Designing an antibody Fv against a Psychrobacter DUF6559 protein

How can one binder satisfy a surface where acids, bases and bulky hydrophobic side chains sit close together? That is the problem posed by this site, mostly helices with an adjoining loop, on a DUF6559 family protein from an uncultured Psychrobacter species.

Target: MKLFASYANFKKDCAIHAYMVRLPTMLSANYDRSERYTPEQVIKSIEISTLPQDYKSYAVAMFCDRDAFERYYQTADAPWVYDEIRAKIARLHFRGYISFSVADVYSVSDACNSSSSSGCSSDSGSSDGGGGD

Starting Fv: VH: EVQLQESGPSLVKPSQTLSLTCSVTGDSIRYDWWSWIRKFPGNKLEYMGYIDYSGSTYYHPSLKSRISITRDTSKNQYYLQLNSVTTEDTATYYCARLELDYWGQGTSVTVSS VL: DIVLTQSPATLSVTPGDSVSLSCRASQSISYALHWYQQKSHESPRLLIKYVSYSVSGIPSRFSGSGSGTDFTLSINSVETEDFGMYFCQQNLGLNWTFGGGTKLEIK

Here is the predicted structure of the unmutated complex.
């Protein structure tokens, strides 16, 4: 059986979803609920868990700011890397709003984990990112 | 090695529905997101929308009332429907992978009586 | 919609010249700006993504710079195969738009 190259992209997006739903409860349990985390905290939480191990940089971009990401992955000369990753997460879960916050990630995670009758939803990113007139 | 190929009519009458097919080879459409783009006479490009691997779609607001993008994963094809066409819909239509790194060859569509 | 304004509309040059093509956004788009080449009777080809990242297989004479609202595609020592249309494209959010294009033609 020949695997298509696009299957790797699909697995990556599945990993992003798993981080979105499951990682916030691990981070809050290990380090308390916070508006930001360090790359080391995010990486450690993934390493000691059953979460996907091959896509950790996506979780770091999800929970850490640009400066922390660029320091950890040594991408200061490649500023597009953080933006490209954030854009992928935003398309999947936040209707393209790349300025989503850790609080927004917690809102998605809380909704997914609060009831078996509620399906997981990415509509938490539809809130009022734009200012008034 | 992804390859995309558009097919469909080259001439459509005003008020009818334009229907195009994109046939994808070298990869499965099931695991990626797929776009439609068009180029008007005068070299103006317009991003029309996409379909993702769950079958969910995004459409440019100016087309939202008239456009439909669908797929058939068993045929490895995805489709464009554009309703109520006018001469202003005359363009070359392209299918492309979401990141716009792989494009079909384009198909020229004229809307004329 | 975010409007991308390309200038000049046409650029006439001799092979060997170095040129710069401008793309200006109506609001900040950070680094979400990409460059495409389209030759006669061909499909668009992605040259540069996210301002400055050259896609595999693109000649090193192509480079990009800028951020926010002002972006530039540079071609160092234009070759005869480089003539055609050049488009910028932004992918901030979901409502993606293209610039009007710059035609690079032989003088």
């Amino acid at each position: 059986m020949k695997l298509f190259a696009s299957y790797a992209n699909f697995k990556k997006d599945c990993a992003i979803h798993a981080y979105m739903v499951r990682l916030p409860t691990m981070l809050s349990a290990n380090y308390d609920r916070s508006e930001r985390y360090t790359p080391e905290q995010v990486i450690k939480s993934i390493e000691i868990s059953t979460l996907p191990q091959d896509y950790k940089s996506y979780a770091v971009a999800m929970f850490c700011d640009r400066d922390a990401f660029e320091r950890y992955y040594q991408t200061a000369d490649a500023p597009w890397v953080y933006d490209e990753i954030r854009a992928k997460i935003a398309r999947l879960h936040f209707r393209g709003y790349i300025s989503f916050s850790v609080a927004d990630v917690y809102s998605v995670s809380d909704a997914c984990n609060s009831s078996s009758s509620s399906g997981c939803s990415s509509d938490s990113g539809s809130s009022d990112g734009g200012g008034g007139d | 090695e992804v390859q995309l190929q558009e097919s469909g009519p080259s001439l459509v009458k005003p008020s009818q529905t334009l229907s195009l097919t994109c046939s994808v080879t070298g990869d499965s459409i099931r695991y990626d997101w797929w776009s439609w783009i068009r180029k008007f006479p005068g070299n103006k490009l317009e991003y029309m929308g996409y379909i993702d691997y769950s079958g969910s779609t995004y459409y440019h607001p100016s087309l939202k009332s008239r456009i439909s993008i669908t797929r058939d994963t068993s045929k490895n094809q995805y489709y464009l429907q554009l309703n109520s066409v006018t001469t202003e819909d005359t363009a070359t239509y392209y299918c492309a992978r979401l990141e716009l790194d792989y494009w079909g060859q384009g198909t020229s569509v004229t809307v004329s009586s | 919609d975010i409007v991308l304004t390309q200038s000049p509309a046409t650029l006439s040059v001799t092979p060997g010249d170095s040129v710069s093509l401008s793309c200006r956004a109506s609001q900040s788009i950070s680094y979400a700006l990409h460059w495409y080449q389209q030759k006669s009777h061909e499909s668009p080809r992605l040259l540069i993504k996210y301002v400055s990242y050259s896609v595999s297989g693109i000649p090193s004479r192509f480079s990009g710079s800028g951020s926010g609202t002002d972006f530039t595609l540079s071609i160092n020592s234009v070759e005869t195969e480089d003539f055609g249309m050049y488009f910028c494209q932004q992918n901030l959010g979901l409502n993606w738009t293209f610039g009007g294009g710059t035609k690079l033609e032989i003088k």

Every structure and binding outcome here comes from computation, and none from measurement. Numbering is sequential along each chain. Binder residues carry VH or VL, and all others are the target's. Each design is compared with the reference, the best design so far, beginning with the starting Fv.

Are VL Y53Q and VL L94Y together expected to enhance or reduce affinity?

Result: Expected to reduce it greatly. In the reference, VL Y53 in CDR-L2 lies against W80, and VL L94 in CDR-L3 against R95 and G96. The variant has no reliable placement on the target. Glutamine may cover the tryptophan poorly, or tyrosine may crowd the loop.

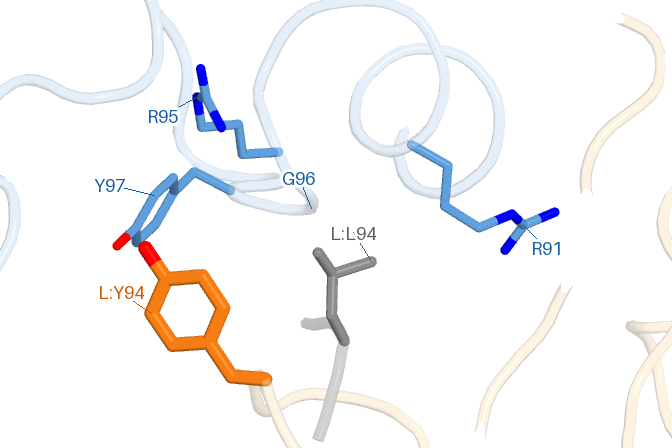
VL L94Y near R91, R95, G96 and Y97, overlaid on the earlier pose, with the old side chain gray, the new one orange and target residues blue. Here and below, any dashes link polar atoms that lie close in one sampled model; the discussion ignores those that don't recur across predictions.

Does the design with VH Y31F and VL G93N lose or gain affinity?

Result: Neither, by prediction. In CDR-H1, phenylalanine keeps the tyrosine's contacts with S6, Y7 and F10, suggesting that the hydroxyl is dispensable. VL 93 in CDR-L3 only grazes G96 either way. The reference stays.

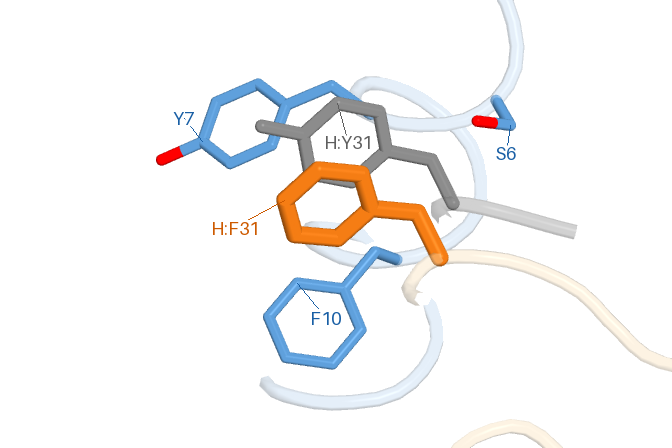
VH Y31F beside S6, Y7 and F10.

VL Y31E with VL S52D: keep or toss?

Result: Toss; predicted binding worsens sharply. VL Y31 in CDR-L1 had rested on P79, while VL S52 in CDR-L2 brushed W80. The model now finds no dependable pose. Two carboxylates plausibly suit this hydrophobic patch poorly, especially with acidic D83 nearby.

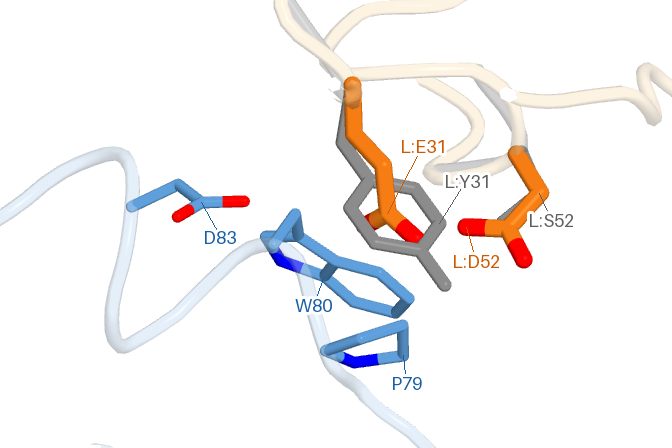
VL Y31E and VL S52D near P79, W80 and D83, overlaid on the earlier pose.

Should VH D27N plus VH S54R enhance or reduce affinity?

Result: Expected to enhance it. VH 27 in CDR-H1 gives up packing on F4 and S6 and its hydrogen bonds to S6. In CDR-H2, however, the long arginine reaches L92 and S122 and hydrogen-bonds to the L92 backbone, where serine had no steady partner. VH W33 and VH E99 also gain hydrogen bonds to D13 and N9, respectively. Neither mutation can be credited alone, and both enter the new reference.

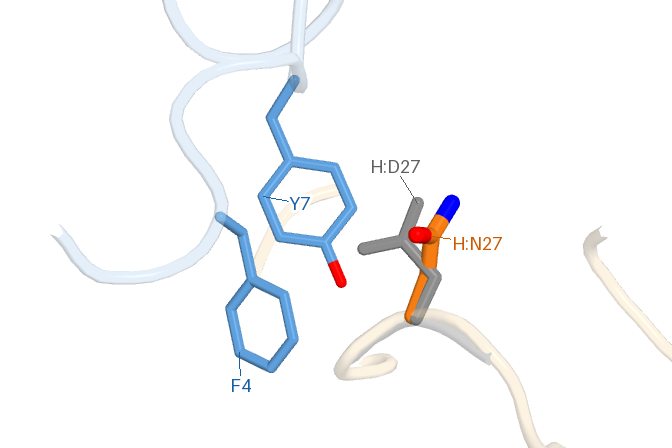
VH D27N near F4 and Y7, with the old binder overlaid on the new pose.

Is affinity lost or gained with VH L98E and VL V55L?

Result: It is predicted to be lost. VH 98 in CDR-H3 trades packing against R91 for a salt bridge to it, while VL 55 in CDR-L2 stays out of steady contact. The pose shifts, and VH Y53 leaves L92. The charges match, so the cost may lie in that rearrangement. The reference stays.

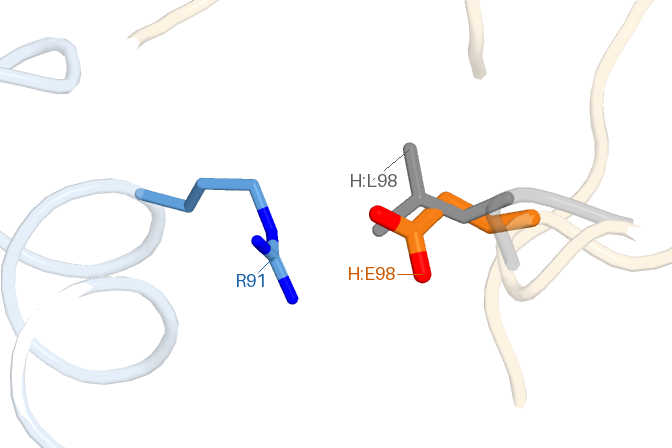
VH L98E beside R91.

Keep or toss VH R97Q with VL Y53I?

Result: Toss; computed binding is far worse. Isoleucine still meets W80, and VH 97 in CDR-H3 skims N9 before and after. But the binder moves, losing VH L98's contact with R91 and VH E99's hydrogen bond to N9. The arginine may have supported the loop's shape, though the contacts cannot establish that.

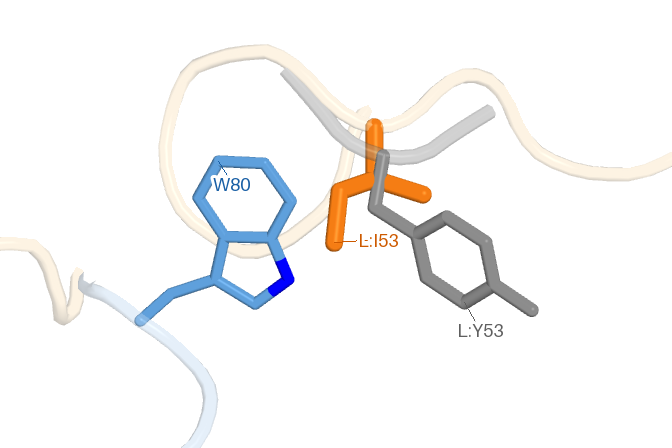
VL Y53I beside W80.

Are VH N27V and VL Y53I expected to raise or lower affinity?

Result: Expected to lower it greatly, with no trustworthy pose. VH N27 had no steady target contact, and VL Y53 lay against W80. Both replacements branch near the backbone and might strain their loops, but the contacts leave the cause open. Neither is retained.

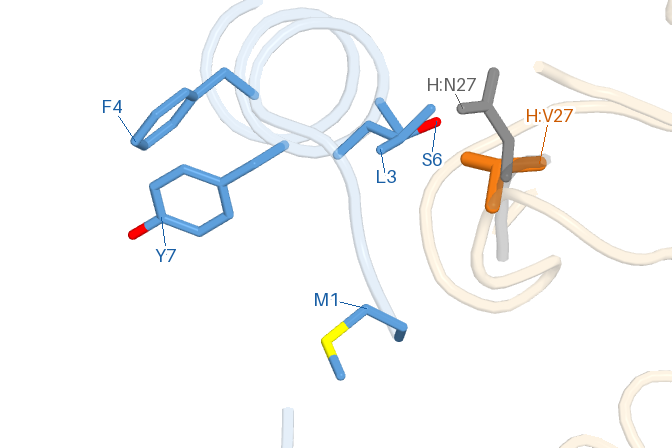
VH N27V near M1, L3, F4, S6 and Y7.

Does the Fv lose or gain affinity with VH R54H and VL Y31K?

Result: It loses a great deal in the prediction, and its placement becomes uncertain. Histidine may be too short to reproduce the arginine's bond to the L92 backbone, while lysine removes the ring that covered P79 and W80. The reference is unchanged.

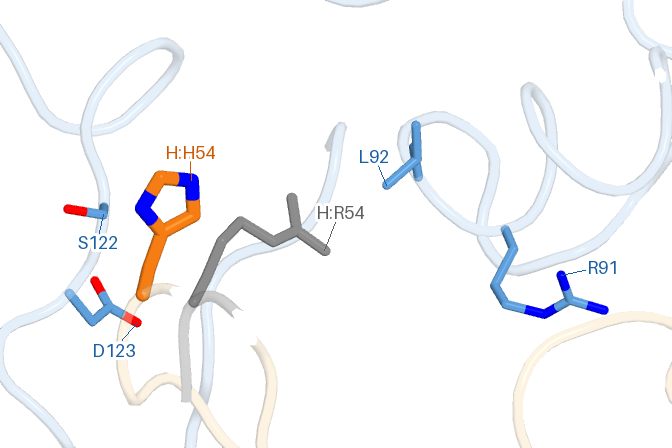
VH R54H near R91, L92, S122 and D123.

VL A32L with VL W96Y: keep or toss?

Result: Keep; predicted binding improves. In CDR-L1, leucine reaches D83 and I98 where alanine had no steady contact, probably filling a gap. VL 96 in CDR-L3 loses its faint touch on R91. As the pose shifts, the VL Y31 backbone hydrogen-bonds to D83 and the VL G93 backbone to that of G96, although VH R54 loses its bond to L92. The pair is carried forward, with individual contributions unresolved.

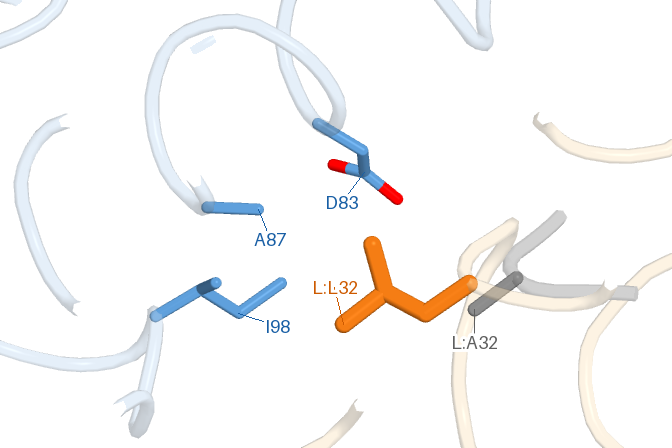
VL A32L among D83, A87 and I98.

Would VH L98Q with VL G93F be affinity-enhancing or affinity-reducing?

Result: Expected to be strongly reducing. Glutamine only brushes R91, and phenylalanine loses the backbone bond that glycine made to G96. The pose shifts, parting VL Y31 from D83 and VL L32 from I98. Although asparagine was tolerated at VL 93 earlier, this closer fit may leave no room for a ring. The reference stays.

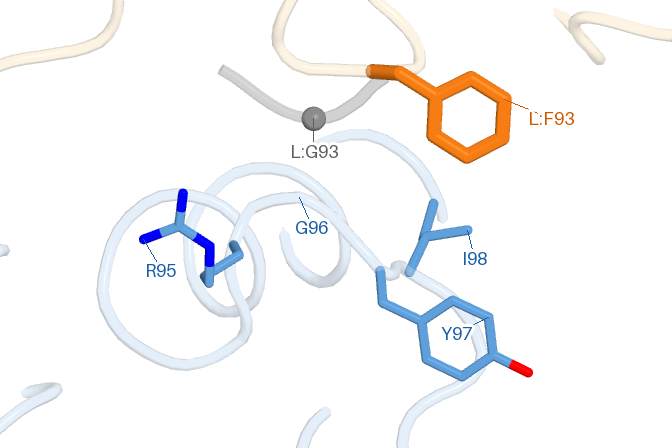
VL G93F near R95, G96, Y97 and I98.

Do VH R54K and VL Y31K bring a loss or a gain in affinity?

Result: A large predicted loss. VH R54 hydrogen-bonds to S122 and contacts D123 in the reference, whereas lysine merely grazes S126, D128 and G129. VL K31 retains contact with P79 and D83 but loses W80 and the backbone hydrogen bond. Arginine's branched tip, tyrosine's ring or both seem to matter, and both stay.

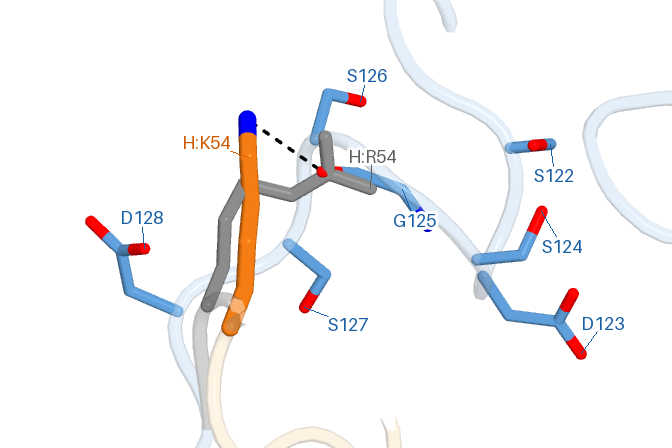
VH R54K beside the target segment from S122 to D128.

Keep or toss VH L98E combined with VL Y53I?

Result: Keep; modelled binding improves. Glutamate forms a salt bridge with R91, and isoleucine sits against W80, which tyrosine had come to touch only lightly. Framework residue VL K49 gains a salt bridge with E84, and VL Y50 exchanges W80 for A87. Both mutations appeared in losing designs, but their partners differed and the reference has since changed, so their value probably depends on context. This becomes the reference.

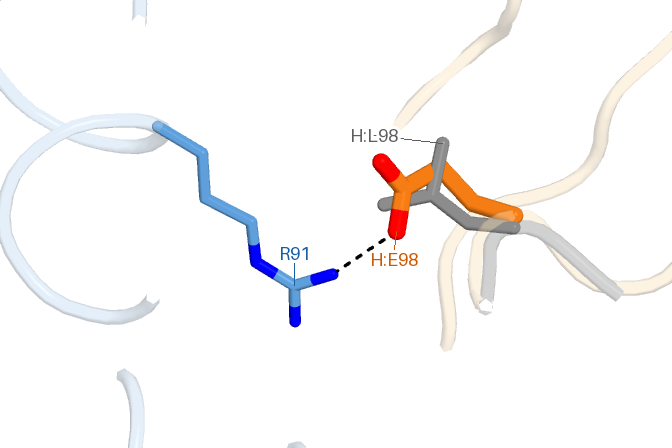
VH L98E beside R91.

Are VH Y53R and VL I53Y expected to enhance or reduce affinity?

Result: Expected to reduce it greatly. In CDR-H2, arginine keeps the contacts with F10 and D13 and adds a salt bridge to D13, while the restored VL tyrosine hardly reaches W80. The pose shifts, breaking the links from VH W33 to D13, VH E99 to K88 and VL Y31 to D83. One new ion pair apparently cannot repay those losses, and the reference stays.

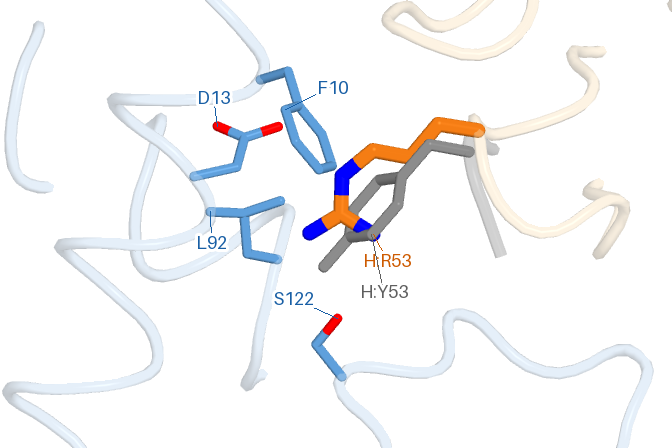
VH Y53R near F10, D13, L92 and S122.

Is affinity lost or gained with VH Y31G and VH D32R?

Result: Much is predicted to be lost, and no convincing pose emerges. In CDR-H1, glycine removes the ring that lay against Y7 and F10, and arginine replaces a short acid that hydrogen-bonded to N9. Either could unseat the loop, so neither is adopted.

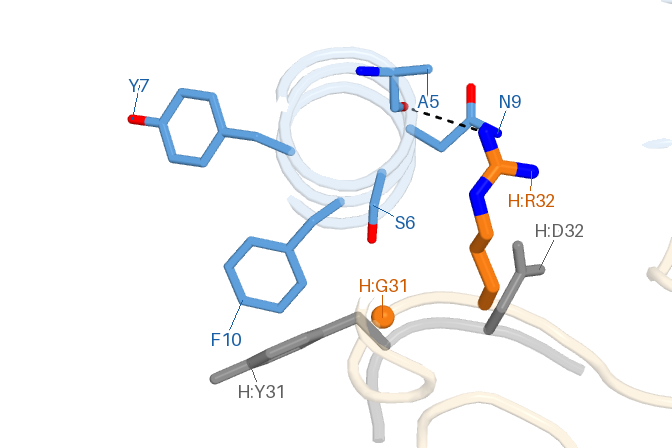
VH Y31G and VH D32R near A5, S6, Y7, N9 and F10.

The best design overall carries VH D27N, S54R and L98E with VL A32L, Y53I and W96Y. Its interface is modelled with confidence, and its predicted binding is far better than that of the starting Fv.

Final Fv: VH: EVQLQESGPSLVKPSQTLSLTCSVTGNSIRYDWWSWIRKFPGNKLEYMGYIDYRGSTYYHPSLKSRISITRDTSKNQYYLQLNSVTTEDTATYYCAREELDYWGQGTSVTVSS VL: DIVLTQSPATLSVTPGDSVSLSCRASQSISYLLHWYQQKSHESPRLLIKYVSISVSGIPSRFSGSGSGTDFTLSINSVETEDFGMYFCQQNLGLNYTFGGGTKLEIK

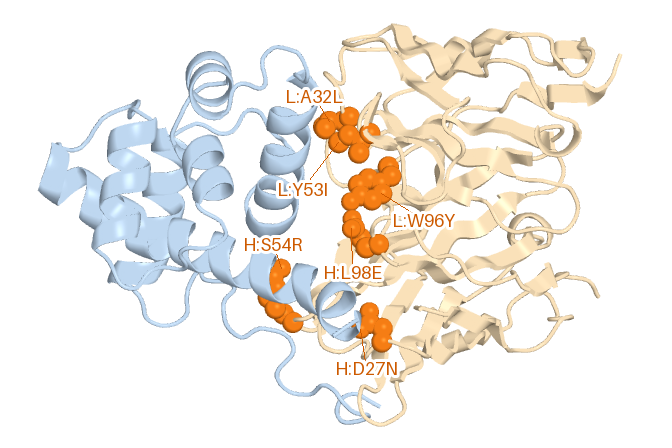
The final complex, with the target pale blue, the binder pale orange and side chains that differ from the start as orange spheres.

So what does this target want? The predictions favor rings over its hydrophobic patches: tyrosine or phenylalanine at VH 31 against Y7 and F10, VH Y53 against F10, and VL Y31 across P79 and W80. VH W33 covers R91 and L92 while bonding to D13. Aliphatic side chains complete the fit, with VL L32 at I98, VL L94 along R95 and G96, and, in this setting, VL I53 at W80.

They also favor well-placed polar partners: VH E98 for R91, VH E99 for K88, VL K49 for E84, and VH D32 for N9. Arginine is preferred at VH 54, and glycine at VL 93 allows a close backbone approach to G96.

Because mutations came in pairs, the cautions are inferences. The predictions disfavor charge at VL 31, stripping the ring from VH 31, a bulky ring at VL 93, and salt bridges gained at the expense of the surrounding contacts.